# Interface substitutions in a minibinder against a DUF4440 domain-containing protein

The target was a bacterial DUF4440 domain-containing protein.

Target sequence: MTPQNTMKKYERALASQDWGLVEPLLHKDICVTFSNGTYKGLHEVKSVFESNFASIKNEKYTISNLHWAHISNTSAVCLYEFNWKGMINGELCSGGGRGTSVLIFEDEQWQIMTEHLGLNAS

Starting binder sequence: MRKISYRELRREVRKTLSPYLTEEQLEEVFREIRKRLRKILKNRSPEEAEKQINKVQEFLKNLLGAGENPALWVPVVAVLKLIREYVRSVWGQ

Co-folded model of the target and the binder:
Amino acid sequence: MTPQNTMKKYERALASQDWGLVEPLLHKDICVTFSNGTYKGLHEVKSVFESNFASIKNEKYTISNLHWAHISNTSAVCLYEFNWKGMINGELCSGGGRGTSVLIFEDEQWQIMTEHLGLNAS
Amino acid sequence: MRKISYRELRREVRKTLSPYLTEEQLEEVFREIRKRLRKILKNRSPEEAEKQINKVQEFLKNLLGAGENPALWVPVVAVLKLIREYVRSVWGQ
């Protein structure tokens, strides 16, 4: 039971485009910030993640350059890069950015409490 | 192939992007599109056209945050198709 294992499962869950695999990795009070706004709670976060999953066909998703800025018995902070590729409306598209995830240990599991995603420099 | 007017292009782009952008942001988009179209229509180079269309793509991607949020690529792709259709219609004359 490590925060590193949670992030590994998160990468696989996102690549599978299966909310059922993502949800158990997220804290009930999850907040995710994109450039266009912050989504709060599992209901809002589910909506945006499922919209993303529905928009991309044959998605490939990876997390790289994972750096653990803080790890304690109850909290952890990591910074990383992410990249995705896939088909959107018949066009091959790709994107990515940088992420910061805050994890907490609660109820014998490590879950993502907050995630901030941003664009790479243009 | 029928010629598409710039007014028709502008209307369709507004329809596509208005759910995501403020009026001020839409005007920024129209300024960028006009700038790129001016360069495309100055000469009939498919290579130059794709170069300028890629710059519109990057502009929209950054404005919408589509790089980090893949669902926002849907309107980006739609706008690029509209621009390509416009250019082809003008060049078909």
């Amino acid at each position: 039971m490590t925060p590193q294992n949670t992030m590994k499962k998160y990468e696989r869950a996102l690549a599978s485009q299966d909310w059922g695999l993502v949800e158990p990795l997220l804290h009930k009070d999850i907040c995710v910030t994109f450039s266009n706004g912050t989504y709060k709670g599992l209901h809002e976060v589910k909506s945006v993640f499922e919209s993303n999953f529905a928009s991309i066909k044959n998605e490939k998703y990876t997390i790289s350059n994972l750096h653990w800025a803080h790890i304690s018995n109850t909290s952890a902070v990591c910074l990383y890069e992410f990249n995705w590729k896939g088909m959107i409306n018949g066009e091959l598209c790709s994107g990515g950015g940088r992420g910061t995830s805050v994890l907490i240990f609660e109820d014998e599991q490590w879950q993502i409490m907050t995630e901030h995603l941003g664009l790479n420099a243009s | 192939m029928r010629k598409i007017s710039y007014r028709e292009l502008r209307r369709e782009v507004r329809k596509t992007l208005s759910p995501y952008l403020t009026e001020e942001q839409l005007e920024e988009v129209f300024r960028e599109i006009r700038k790129r179209l001016r360069k495309i229509l100055k000469n009939r180079s498919p290579e130059e056209a794709e170069k300028q269309i890629n710059k519109v793509q990057e502009f929209l991607k950054n404005l919408l945050g589509a790089g980090e949020n893949p669902a926002l690529w849907v309107p980006v792709v739609a706008v690029l198709k509209l621009i390509r259709e416009y250019v082809r219609s003008v060049w078909g004359q």

All structures and outcomes described here were computed, not measured.

## The binder loop and its flanking helices

Round 1 examined Ala66→Leu, which diminished predicted binding. In the loop between binder helices 3 and 4, Ala66 had only grazed target Trp84. The leucine variant could not be placed reliably, so poor tolerance of bulk here was only an inference. The starting sequence remained the working design.

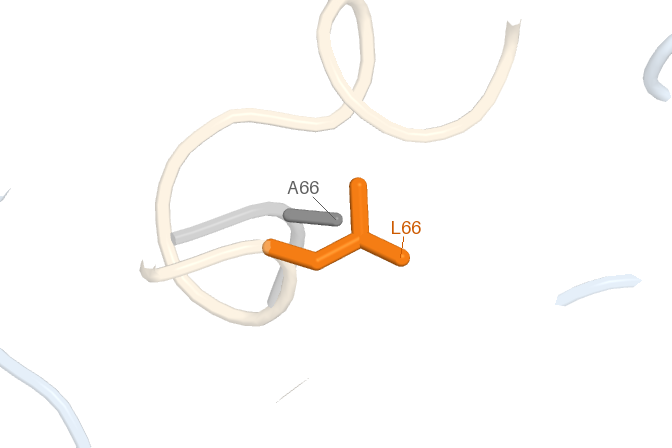
Ala66→Leu, with the old side chain gray and the new one orange; target residues, blue in close-ups, were too distant to be drawn. Only one of the repeated predictions is pictured each time, with dashes for its possible hydrogen bonds; some don't hold up in repeat predictions, and the text doesn't count them.

In round 2, the prediction was that Leu64→His weakened binding. Leu64, in binder helix 3, had made marginal contact with target Asn36. No dependable bound arrangement emerged for histidine, leaving the loss unexplained, and leucine was retained.

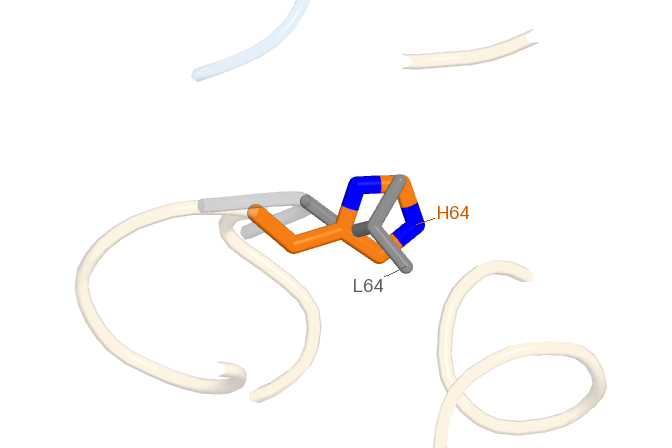
Leu64→His, with no target residue near enough to be drawn.

Round 3 evaluated Gln57→Lys with Glu68→Asp, which together helped predicted binding. In helix 3, Gln57 had lacked a stable partner, whereas Lys57 formed a salt bridge with target Glu91 and a hydrogen bond to the target's Leu92 backbone. In the loop, the shorter Asp68 kept glutamate's packing against target Phe34, Ser35, Phe82 and Leu119 and its hydrogen bonds to Ser35. It gained contact with target Leu117 but lost a bond to the target's Gly118 backbone.

Elsewhere, binder Asn69 and Leu72 engaged target Asn36, and binder Lys81 bonded to the backbone of target Asn89. Charge pairing and a better-seated loop were both plausible causes, but neither substitution was isolated. Both entered the working design.

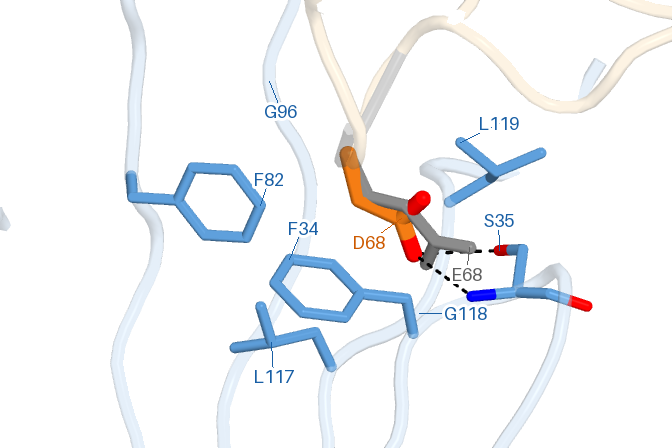
Glu68→Asp among target Phe34, Ser35, Phe82, Gly96, Leu117, Gly118 and Leu119.

## Helical contacts near target Asn36 and Glu91

When Leu72→Phe was introduced in round 4, modelled binding was essentially unchanged. Both side chains rested against target Asn36 from helix 4, suggesting that an aromatic ring offered this polar neighbour nothing extra. Leucine stayed.

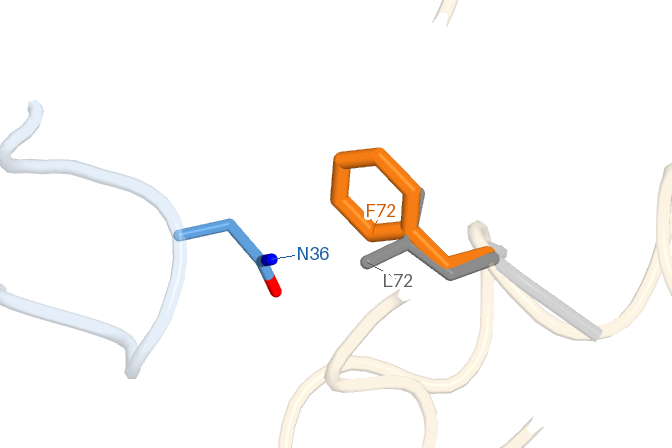
Leu72→Phe beside target Asn36.

In round 5, Val77→Ile with Lys81→Tyr, both in helix 4, was predicted to leave binding about as tight. Ile77 kept valine's contacts with target Ile88 and Glu91 and also reached Asn89. Tyr81 lost lysine's bond to the target's Asn89 backbone, and binder Lys57 released target Glu91 and Leu92. Added packing may have offset these losses, or the polar links may have mattered little. Neither substitution was kept.

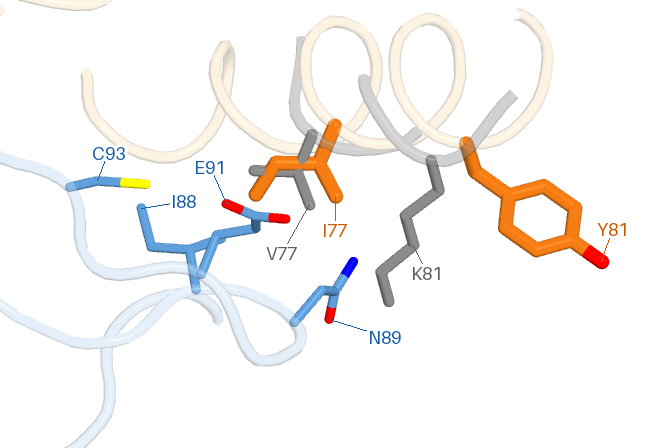
Val77→Ile and Lys81→Tyr with target Ile88, Asn89, Glu91 and Cys93.

Once Leu80→Phe was made in round 6, the computed interaction held at about its previous strength. Either residue lay against target Glu91 from helix 4, so the ring found no new partner. Binder Lys57 lost its bond to target Leu92, and binder Asp68 its contact with target Phe34. The working design kept leucine.

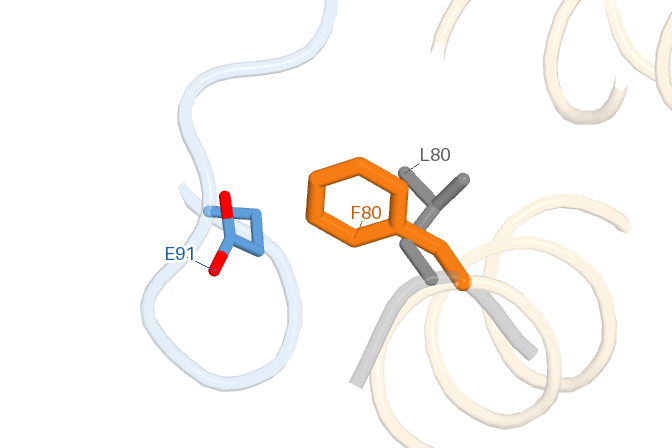
Leu80→Phe beside target Glu91.

Round 7 examined Lys57→Arg with Leu72→Ala, and predicted binding was largely unaffected. Arginine, also positively charged, reproduced lysine's salt bridge to target Glu91 and its bond to the Leu92 backbone. Alanine gave up leucine's contact with target Asn36, which therefore appeared dispensable, although compensation within the pair was possible. Neither was adopted.

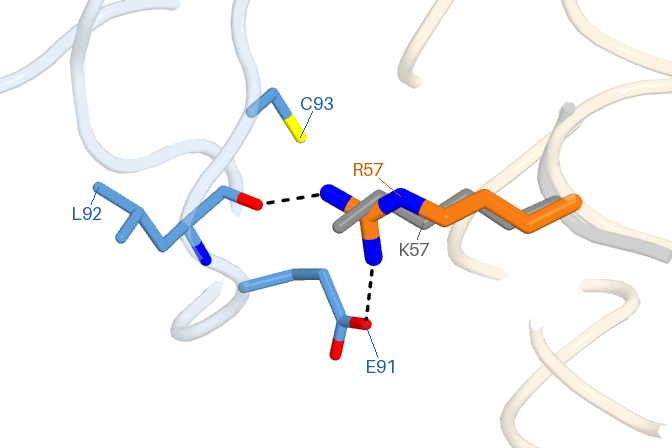
Lys57→Arg with target Glu91, Leu92 and Cys93.

The prediction in round 8 was that Leu72→Ile left binding much the same. The branched isomer still touched target Asn36, while binder Asp68 lost contact with target Phe34. Position 72 again seemed permissive, and leucine was retained.

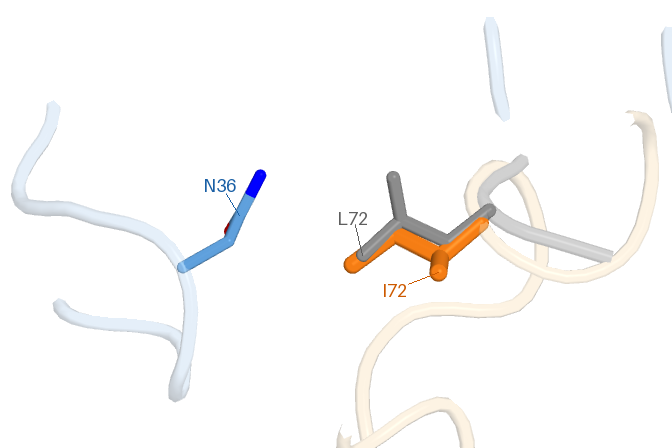
Leu72→Ile beside target Asn36.

## The surface around target Phe34, Asn52 and Trp84

Round 9 evaluated Ala71→Leu, which neither helped nor hurt modelled binding. Near the start of helix 4, leucine kept alanine's packing and main-chain hydrogen bond with target Asn52 and added contact with Ser51. Binder Asp68 again lost target Phe34. Because a main-chain bond needs no particular side chain, its persistence may have explained the tolerance. Alanine stayed.

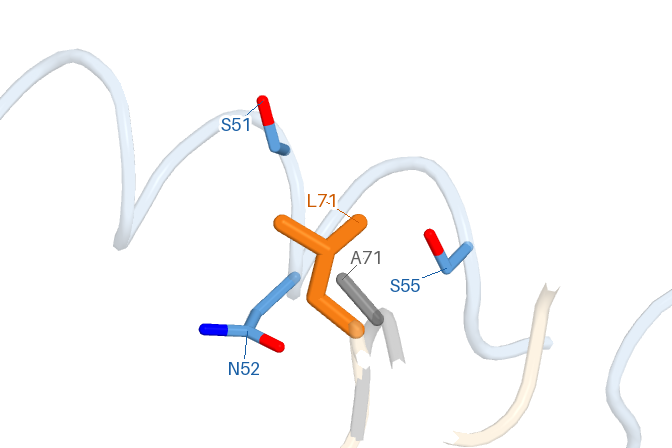
Ala71→Leu with target Ser51, Asn52 and Ser55.

When Asn69→Met was introduced in round 10, predicted binding improved. In the binder loop, asparagine had touched target Phe34 and hydrogen-bonded to target Asn36 and Asn52. Methionine surrendered those bonds and lay against target Phe34 and Val48, while the backbone of binder Gly65 gained a bond to target Ser35. Covering this hydrophobic patch was probably worth more than polar bonds for which water competes. Met69 joined the working design.

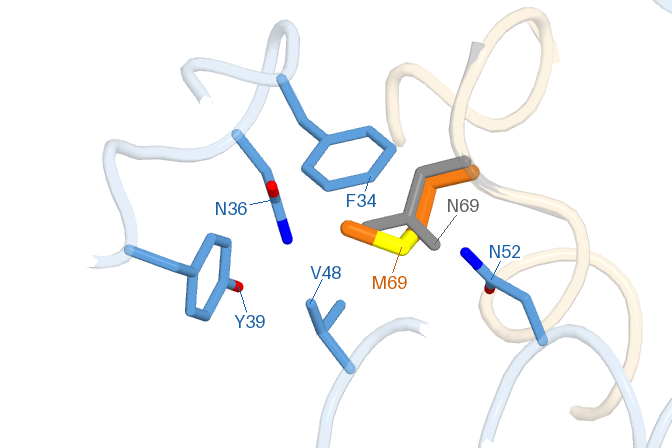
Asn69→Met among target Phe34, Asn36, Tyr39, Val48 and Asn52.

In round 11, Pro70→Trp with Trp73→Tyr was predicted to leave binding far less tight. Pro70, opening helix 4, had nestled against target Asn52, Ile56 and Trp84. Trp70 lost Ile56, spread to target Phe53, Glu59 and Tyr61, and bonded through its backbone to Asn52. Tyr73 retained tryptophan's contacts with target Trp84, Ile88 and Cys93 and added a bond to the Ser94 backbone.

A wider footprint thus did not ensure a better prediction. Bulk at position 70 may have strained the fit, but the substitutions were not separated, and both were discarded.

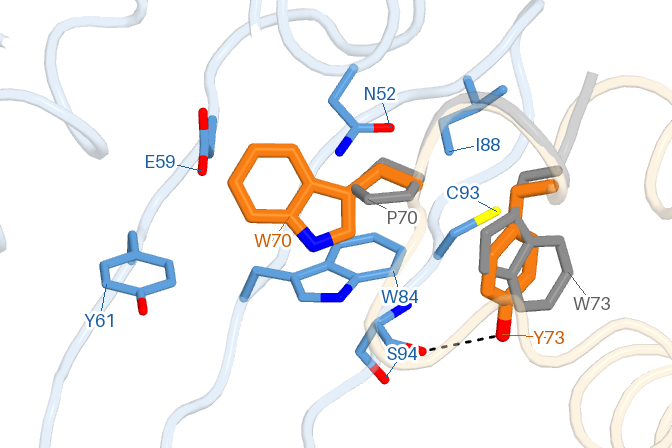
Pro70→Trp and Trp73→Tyr with target Asn52, Glu59, Tyr61, Trp84, Ile88, Cys93 and Ser94.

Once Pro70→Leu was made in round 12, the computed interaction was undermined. Leucine kept proline's partners and added a main-chain bond to target Asn52, but binder Ala71 no longer packed against that residue. Proline's rigid ring may have organized the start of the helix, a benefit that extra hydrophobic bulk did not replace. Proline was retained.

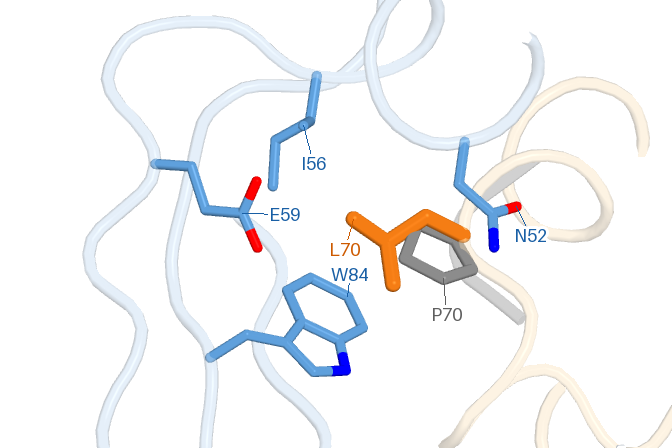
Pro70→Leu with target Asn52, Ile56, Glu59 and Trp84.

## The target's Ser94 strand and Asn52 helix

Round 13 examined Asn62→Glu, and modelled binding was essentially unaffected. In helix 3, asparagine had no lasting target contact, and glutamate merely brushed target Ser122, consistent with a peripheral position. Binder Lys61 gained a bond to the target's Ser94 backbone, while binder Ala71 lost contact with target Ser51. The substitution was dropped.

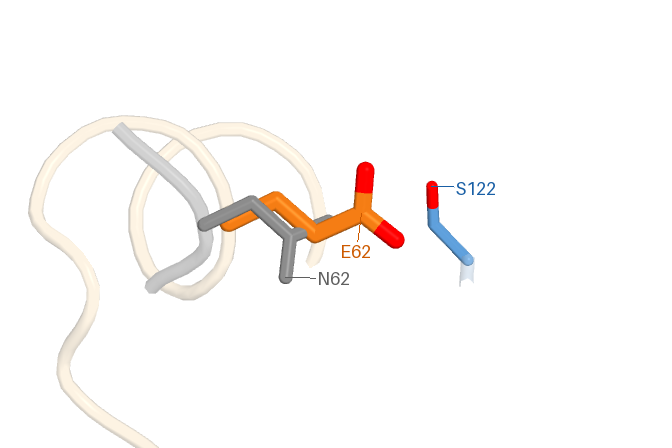
Asn62→Glu near target Ser122.

In round 14, the prediction was that Trp73→Met strengthened binding greatly. From helix 4, methionine met the same target residues as tryptophan: Trp84, Ile88 and Cys93. Binder Lys61 gained the bond to target Ser94, and binder Ala71 lost target Ser51, but both shifts had occurred without benefit in round 13. The contacts alone therefore did not explain the gain. Possibly a slim, flexible thioether fitted this hydrophobic surface better than a rigid indole. Met73 was carried forward.

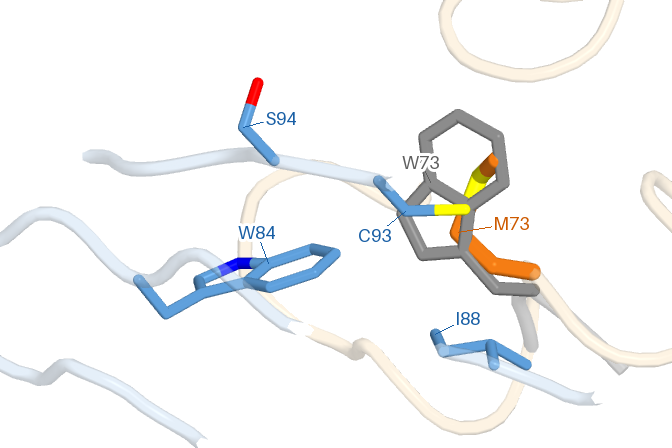
Trp73→Met with target Trp84, Ile88, Cys93 and Ser94.

Round 15 evaluated Pro70→Gln, which neither helped nor hurt predicted binding. Glutamine preserved the packing against target Asn52, Ile56 and Trp84 and, like leucine, bonded through its backbone to Asn52. Unlike leucine, it also hydrogen-bonded to target Glu59, perhaps compensating for lost rigidity, although the working design had changed since that comparison. Proline stayed.

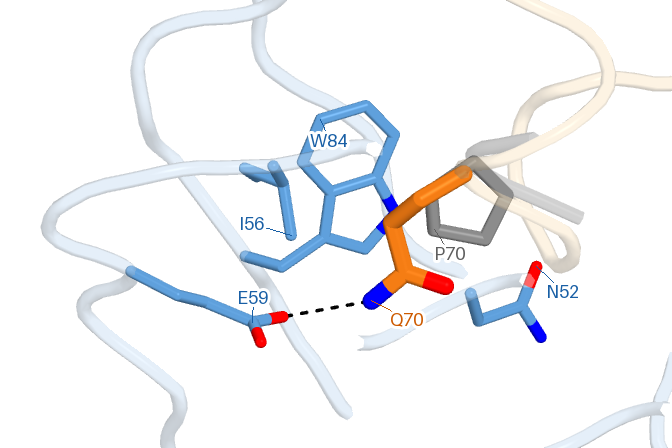
Pro70→Gln with target Asn52, Ile56, Glu59 and Trp84.

When Ala71→Gln was introduced in round 16, computed binding was essentially unchanged. Glutamine kept alanine's interactions with target Asn52, adding a side-chain bond to it and contact with target Ser51. These gains may only have repaid the cost of ordering a flexible polar side chain. It was not adopted.

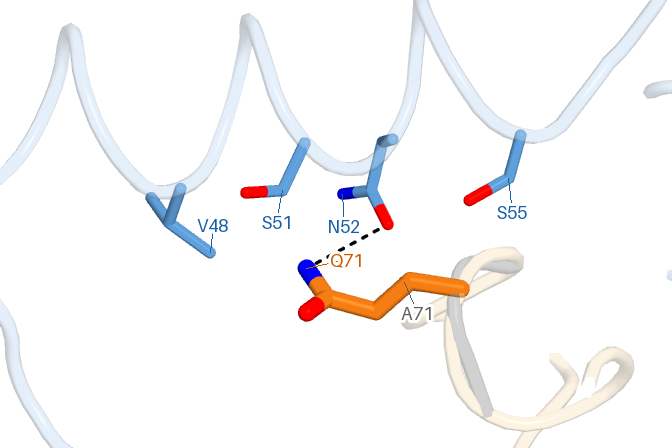
Ala71→Gln with target Val48, Ser51, Asn52 and Ser55.

In round 17, Ala71→Leu, now alongside binder Met69 and Met73, was predicted to leave binding about as tight. As in round 9, leucine added target Ser51 to alanine's interactions with target Asn52, again suggesting that bulk here contributed little. Alanine was retained.

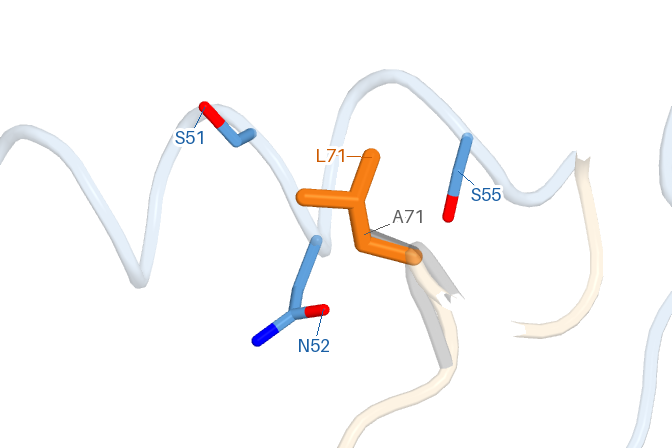
Ala71→Leu beside target Ser51, Asn52 and Ser55.

## The whole interface

The best design carried Gln57→Lys, Glu68→Asp, Asn69→Met and Trp73→Met. It was predicted to bind far better than the starting design, and its interface was modelled with confidence.

Final binder sequence: MRKISYRELRREVRKTLSPYLTEEQLEEVFREIRKRLRKILKNRSPEEAEKQINKVKEFLKNLLGAGDMPALMVPVVAVLKLIREYVRSVWGQ

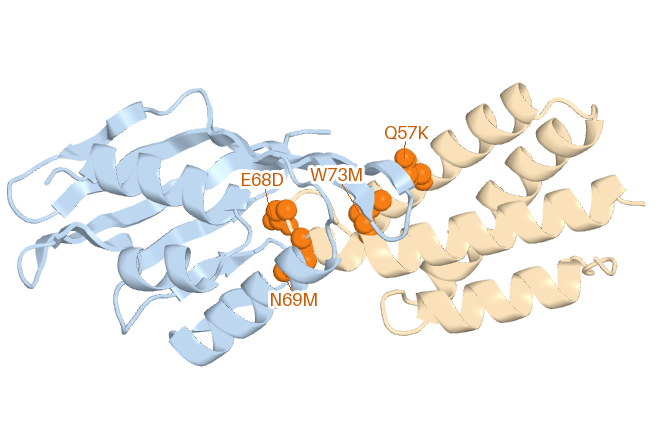
The final complex, with the target pale blue, the binder pale orange and side chains differing from the start as orange spheres.

The predictions favored an interface centred on the binder loop and the start of helix 4. Binder Gly67 made main-chain bonds to target Trp84 and Gly96, and a carboxylate at binder position 68 bonded to target Ser35. The clearest preferences were for flexible, hydrophobic methionine at position 69, against target Phe34 and Val48, and especially at 73, against target Trp84, Ile88 and Cys93. Position 70 suited proline or glutamine, and alanine sufficed at 71.

Around this core, target Glu91 paired with binder Lys57 and Arg84 and lay against binder Val77 and Leu80, while binder Lys61 and Lys81 bonded to the target backbone. Positive charge at 57 was favored jointly with Asp68, its separate value unresolved. The predictions argued against leucine at binder positions 66 or 70, histidine at 64, and above all Trp70 combined with Tyr73. They gave no reason to enlarge the side chains at 71, 72 or 80.